# Interface edits in a minibinder against a single-stranded DNA-binding protein

The target is the single-stranded DNA-binding protein from Clostridiaceae.

Target sequence: MNKVMFIGRITKDIELKHIKENDKYVTNFTIAVERPFTNLRGDRIVDFIPIVAWDKNAENIAKYTQKGSLISVIGRLQMTSFEGKDGIKKYLSQVVAQEVQFLQRRKEDKKEENKEKEAI

Starting binder sequence: GYEMTVKEARYLMYFFPDGVQAAYLWAKSQLREKGLPATEDAILARVIELMREDIPEVYDYYVEIVREAFQ

Folding the sequences together gives this model.
């Protein structure tokens, strides 16, 4: 089994890319995930998780999110390793999104909602 | 500094997660649409820019790891 789960905030606005050759949609982005504890110096630590989303997930992320949006991502951890000159392995990782939930509406949606409430 | 080379980007592409391959295919498609030569070096130069734009928070770490492997 290979499953990971994160709740975090998108760090920048999403660009949806359409790869015409295979008719796939894709977006690469990062979410900021705060650790529940501070380090020994009292600093709050943020983990930046690189995510790739394909097709419907990519389209929905681009449609419903912006910088700072809170999302839930369930996905697969994709690992790559290298062996350095000293014989020590180094690792790179990325999360391939499988399920995404939008936990916070876009800023413009909040603004329009407030206008509707004020119109009463 | 943290400027990734085309050689390093080529290495990233061969061993890497779907996201780097997606950037490669996108870069190739964009060069062809603009009528520019879609050479591997030109594609990889654009891939470097895309990674810096799309995943800036982890870009420097990716550069460091590839350099450890390739030097």
């Amino acid at each position: 089994m290979n499953k990971v789960m994160f709740i975090g905030r998108i760090t920048k606005d999403i660009e949806l890319k359409h790869i015409k050759e295979n008719d796939k949609y894709v977006t690469n982005f990062t979410i900021a995930v705060e650790r529940p504890f501070t380090n020994l110096r009292g600093d709050r630590i943020v983990d930046f998780i690189p995510i790739v989303a394909w097709d419907k997930n990519a389209e929905n992320i681009a449609k419903y999110t912006q910088k700072g949006s809170l999302i839930s991502v369930i996905g697969r951890l994709q690992m790559t390793s290298f062996e350095g000159k000293d014989g020590i392995k180094k690792y790179l990782s990325q999360v391939v999104a499988q399920e995404v939930q939008f936990l916070q509406r876009r800023k413009e949606d909040k603004k329009e909602e407030n206008k509707e409430k004020e119109a009463i | 500094g943290y400027e990734m080379t085309v050689k390093e980007a080529r290495y990233l592409m061969y061993f890497f997660p779907d996201g780097v391959q997606a950037a490669y295919l996108w870069a190739k498609s964009q060069l062809r649409e603009k009528g520019l030569p879609a050479t591997e070096d030109a594609i990889l130069a654009r891939v470097i820019e895309l990674m810096r734009e799309d995943i800036p928070e982890v870009y420097d770490y990716y550069v460091e790891i590839v350099r450890e492997a390739f030097q």

No experimental data stand behind these structures or binding outcomes; all are computed predictions.

## The surface around target N28 and K17

Step 1 makes the binder edit I55->S, and the predicted outcome for engagement of the target is a loss. I55 sits in a loop and rests against target N28 and F29. The serine variant has no reliable pose, plausibly because a small polar side chain cannot supply that packing.

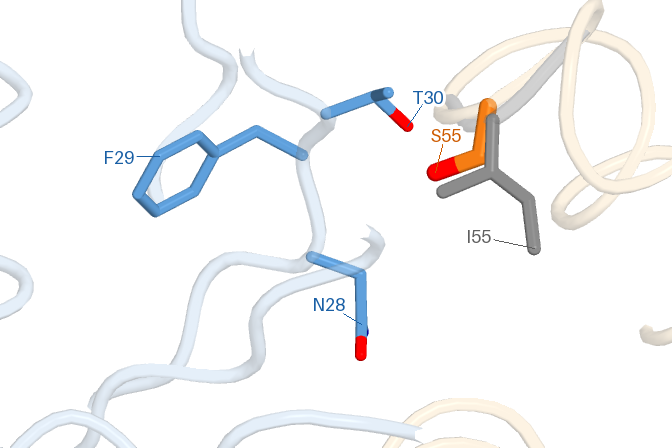
I55->S beside target N28, F29 and T30, with the old side chain gray, the new one orange and target residues blue. Throughout, dashed lines are the polar contacts of just the one model drawn; the text goes by what most predictions agree on, which may be fewer bonds.

In step 2, the binder with A22->S + D54->N is a far weaker predicted hit than the working design, which is still the starting sequence. A22 in helix 2 touches target V26 and W54, while D54 in helix 3 forms a salt bridge with target K17. The variant cannot be placed confidently, and either the added polarity or the lost charge could be responsible.

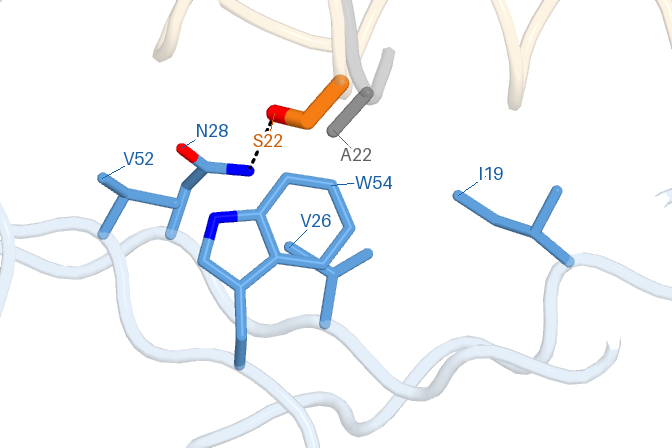
A22->S among target I19, V26, V52 and W54.

Applied in step 3, F15->Y + D54->N is predicted to be highly detrimental to binding. Before the edit, the backbone of F15 in helix 1 hydrogen-bonds to target T80; afterwards, the pose is uncertain. Two large losses now share D54->N, suggesting that the acid is useful despite nearby target E15, although neither step isolates it.

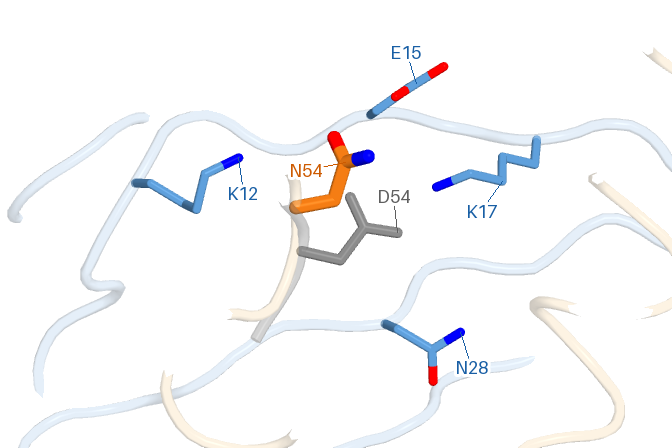
D54->N, laid onto the working design's pose, near target E15, K17 and N28.

The computed outcome of step 4, F15->L + I55->A, is a loss of engagement. No dependable pose emerges. Alanine offers less surface than isoleucine to target N28 and F29, consistent with step 1, but removing the binder's F15 ring may also contribute.

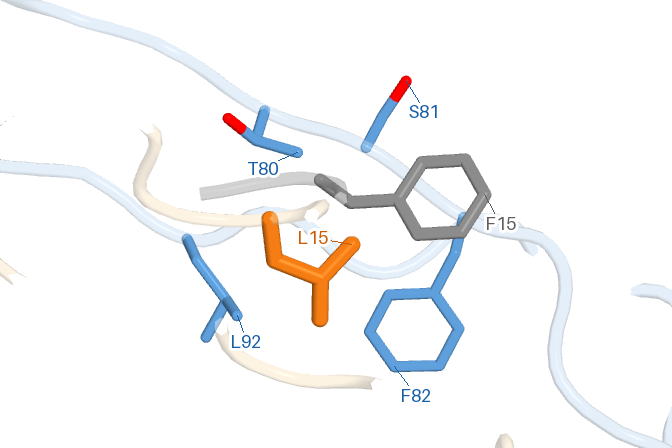
F15->L beside target T80, S81, F82 and L92.

With W26->E, step 5 gives a far weaker predicted hit. W26 in helix 2 lies against target K17. Glutamate could in principle pair with that lysine, yet the variant has no trustworthy pose, suggesting that a broad ring suits this spot better than an opposite charge.

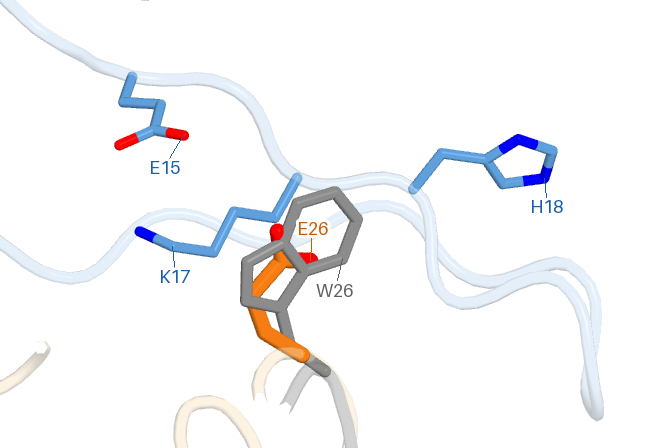
W26->E, overlaid on the working design's pose, near target E15, K17 and H18.

## Binder loops against the target's strands

In step 6, P17->R + Y62->A is predicted to be detrimental to binding. Loop residue P17 touches target Q78 and Q94, while Y62 in helix 4 meets target L92 and hydrogen-bonds to the S93 backbone. With the variant's pose unresolved, the added charge and the missing ring are both possible causes.

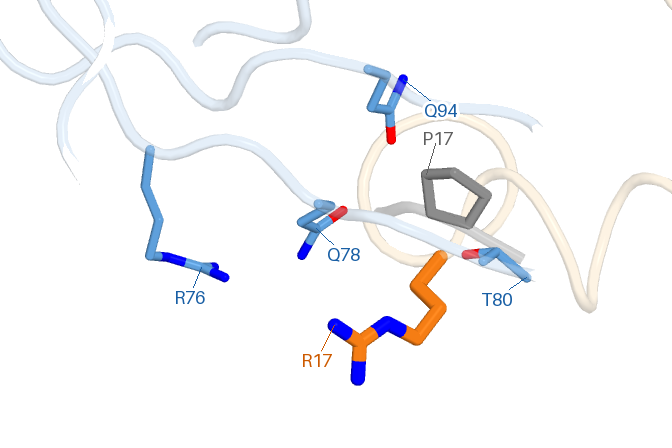
P17->R near target R76, Q78, T80 and Q94.

For E57->I + E68->N in step 7, the modelled outcome is a loss of engagement. Loop residue E57 hydrogen-bonds to target T11 and T30 and leans on F48, whereas E68 in helix 4 only grazes target G84 and K85. The new contacts are uncertain, but isoleucine's side chain cannot form hydrogen bonds, which may explain the loss.

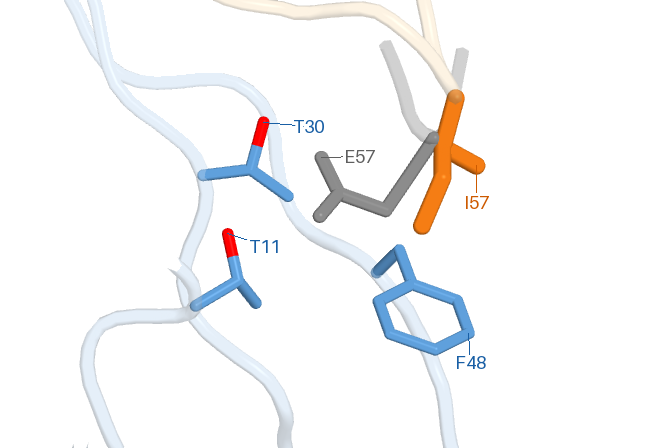
E57->I beside target T11, T30 and F48.

The binder with F16->G + I55->Y, step 8, is a far stronger predicted hit and becomes the working design. Y55 keeps the packing against target N28 and F29, extends it to P50 and I51, and hydrogen-bonds to N28, Q94 and the I51 backbone. G16 gives up its loop's aromatic packing on target F82 and L92, leaving only glancing contacts. Elsewhere, binder D18 gains a salt bridge with target R76, while binder F15 loses its bond to target T80. Tyrosine's ring and hydroxyl seem suited to this partly polar site, but the edits share the credit.

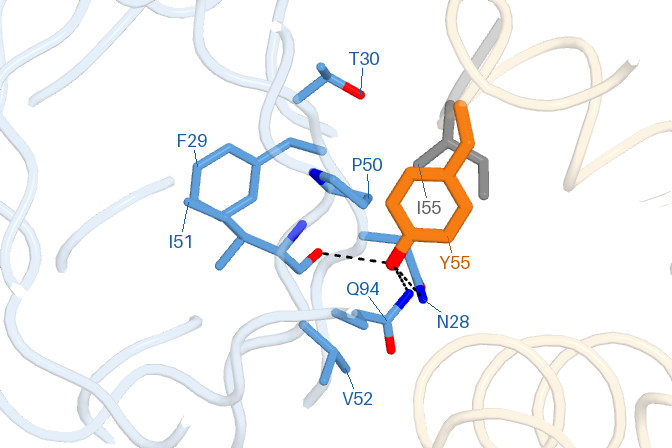
I55->Y among target N28, F29, P50, I51 and Q94.

## The margins of the interface

Applied in step 9, V63->L is predicted to be neutral for binding and is not kept. Neither side chain at this helix 4 position makes a lasting contact with the target, which probably explains the indifference.

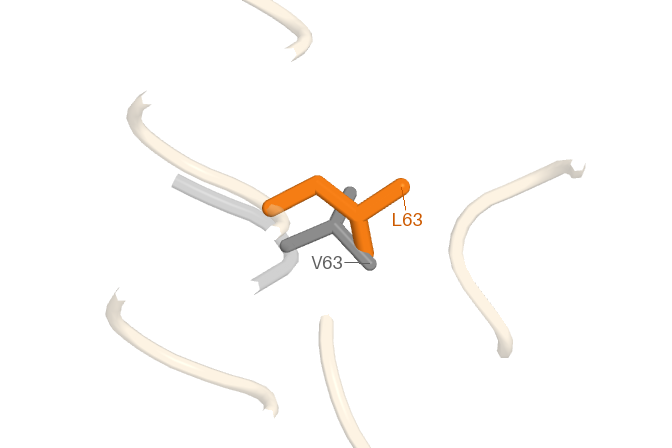
V63->L, with no target residue close enough to be drawn.

The predicted outcome of W26->F in step 10 is essentially no change, so W26 stays. Tryptophan here covers target K17, H18 and I19, and phenylalanine retains the first two. Together with step 5, this suggests that either aromatic ring provides enough packing.

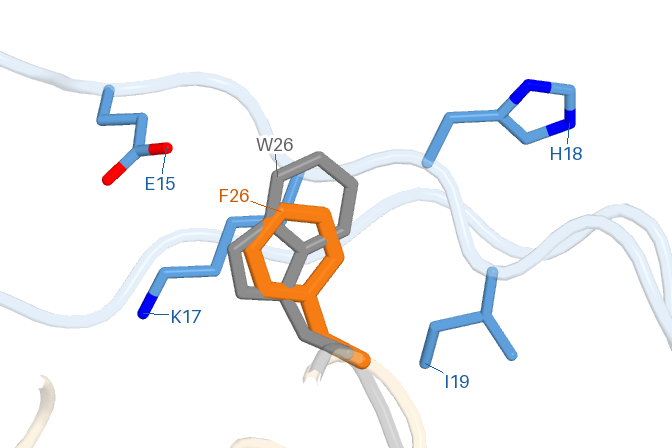
W26->F beside target K17, H18 and I19.

## The strands around target Q78 and Q94

In step 11, the binder with P17->L is a stronger predicted hit, and the edit is carried forward. In the preceding design, proline packs only against target Q94; leucine also reaches Q78, T80, L92 and S93. Binder F15 regains its backbone bond to target T80, and binder Y14 meets target F82 as binder Y11 and I65 release it. A flexible nonpolar side chain appears to cover these two strands more fully.

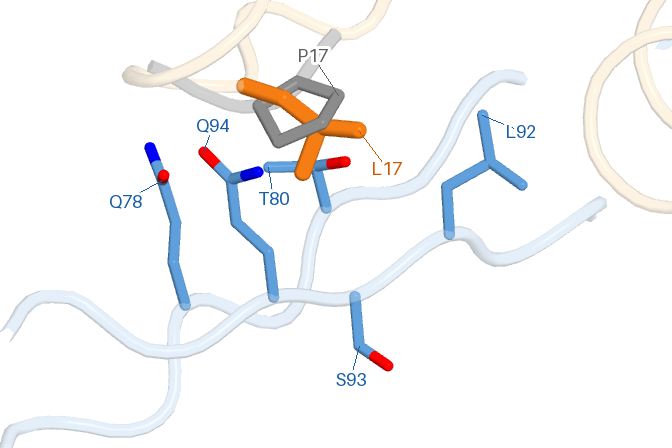
P17->L among target Q78, T80, L92, S93 and Q94.

Applied to this binder in step 12, L17->Y + S29->E is predicted to be highly detrimental to binding. Y17 adds hydrogen bonds to target T80 and L92, but the contacts of binder Y14 with target F82 and binder F15 with target S81 disappear, as does F15's backbone bond. In helix 2, S29 merely brushes target I19 and K20, whereas E29 packs there and bonds to the target backbone, close to the like charge of target E21. Disturbance of helix 1 or repulsion may outweigh the new bonds.

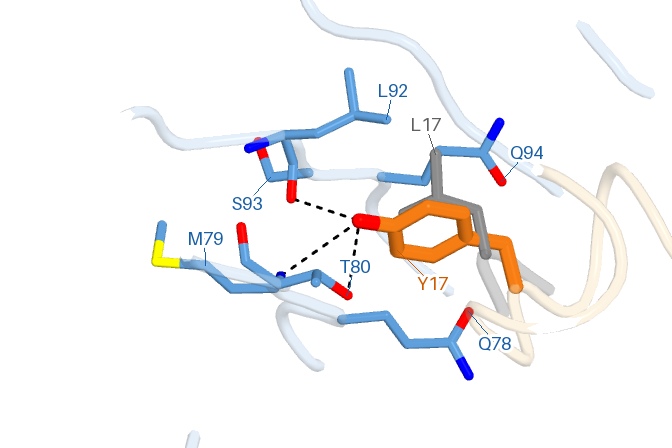
L17->Y beside target Q78, T80, L92 and Q94.

The computed outcome of step 13, F15->Y + D18->S, is a loss of engagement. Y15 keeps the backbone bond to target T80 but no longer reaches K90 or L92. In helix 2, S18 still hydrogen-bonds to target Q78 but lacks aspartate's salt bridge with R76 and packing against V96. Either deficit could account for the result.

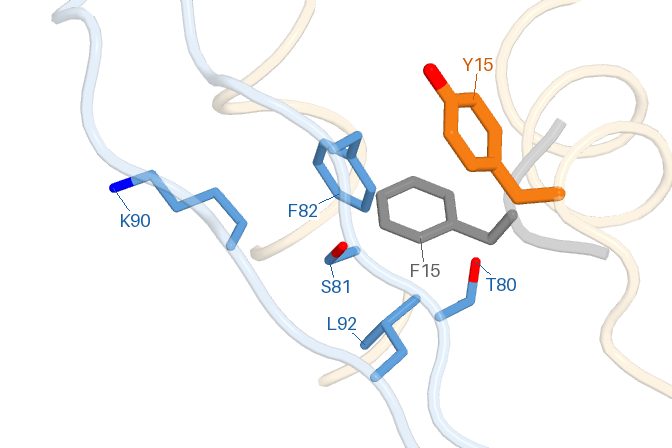
F15->Y among target T80, F82, K90 and L92.

With L17->N, step 14 gives a far weaker predicted hit than the working design. Asparagine retains target Q78 and Q94 but lets go of T80, L92 and S93, and binder F15 again loses its backbone bond. Since the two side chains are similar in size, leucine's nonpolar character probably matters.

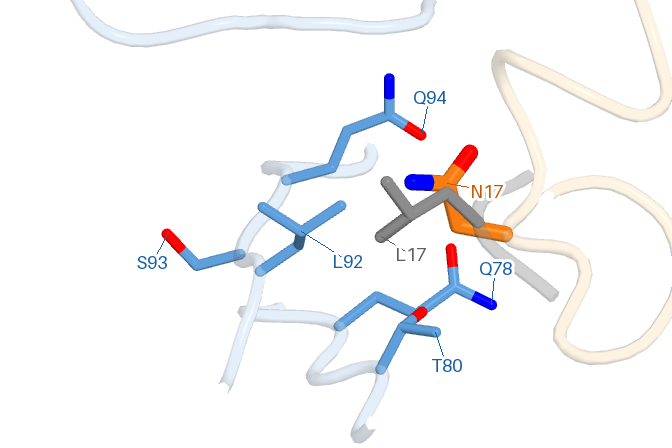
L17->N near target Q78, T80, L92 and Q94.

In step 15, I65->M is predicted to be neutral for binding and is not retained. I65 in helix 4 touches target L92, and the longer methionine also reaches K90, while binder Y62 recovers its bond to the target S93 backbone. The contacts do not explain why these additions bring no gain.

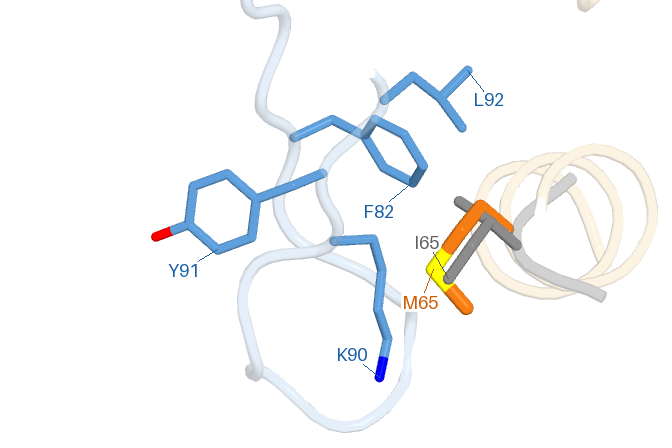
I65->M beside target F82, K90, Y91 and L92.

For G19->T + Y62->L in step 16, the predicted outcome is a large loss of engagement. The backbone of G19 in helix 2 hydrogen-bonds to target N28 and Q94, and binder Y62 rests on target L92. The variant has no reliable pose. Threonine may obstruct the close approach that glycine allows, although losing the tyrosine could also matter.

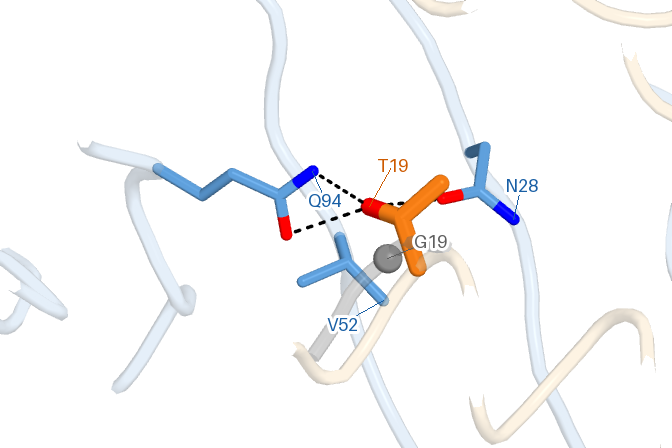
G19->T near target N28, V52 and Q94.

## The interface as a whole

The best design carries F16->G + P17->L + I55->Y and is predicted to bind far better than the start, with a confidently modelled interface.

Final binder sequence: GYEMTVKEARYLMYFGLDGVQAAYLWAKSQLREKGLPATEDAILARVIELMREDYPEVYDYYVEIVREAFQ

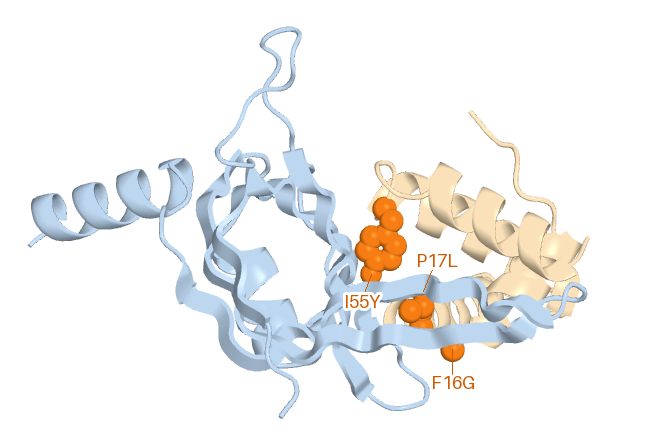
The final complex, with the target pale blue, the binder pale orange and side chains that differ from the start as orange spheres.

The predictions favor two binder loops that fit closely against the target's strands. Position 17 does best with nonpolar leucine across target T80, L92 and Q94. Position 55 does best with tyrosine, which both packs and hydrogen-bonds around target N28 and I51, though it is assessed only alongside G16. Position 26 favors an aromatic ring against target K17, while positions 63 and 65 tolerate conservative edits without benefit.

Less directly, paired edits support keeping the binder's acids at 18, 54 and 57, facing target R76, K17 and the T11/T30 pair respectively, along with the binder's small G19 and A22 and aromatic F15 and Y62. The predictions disfavor small side chains at 55, asparagine at 17, glutamate at 26, and added hydrogen bonds that come with lost packing or a nearby like charge.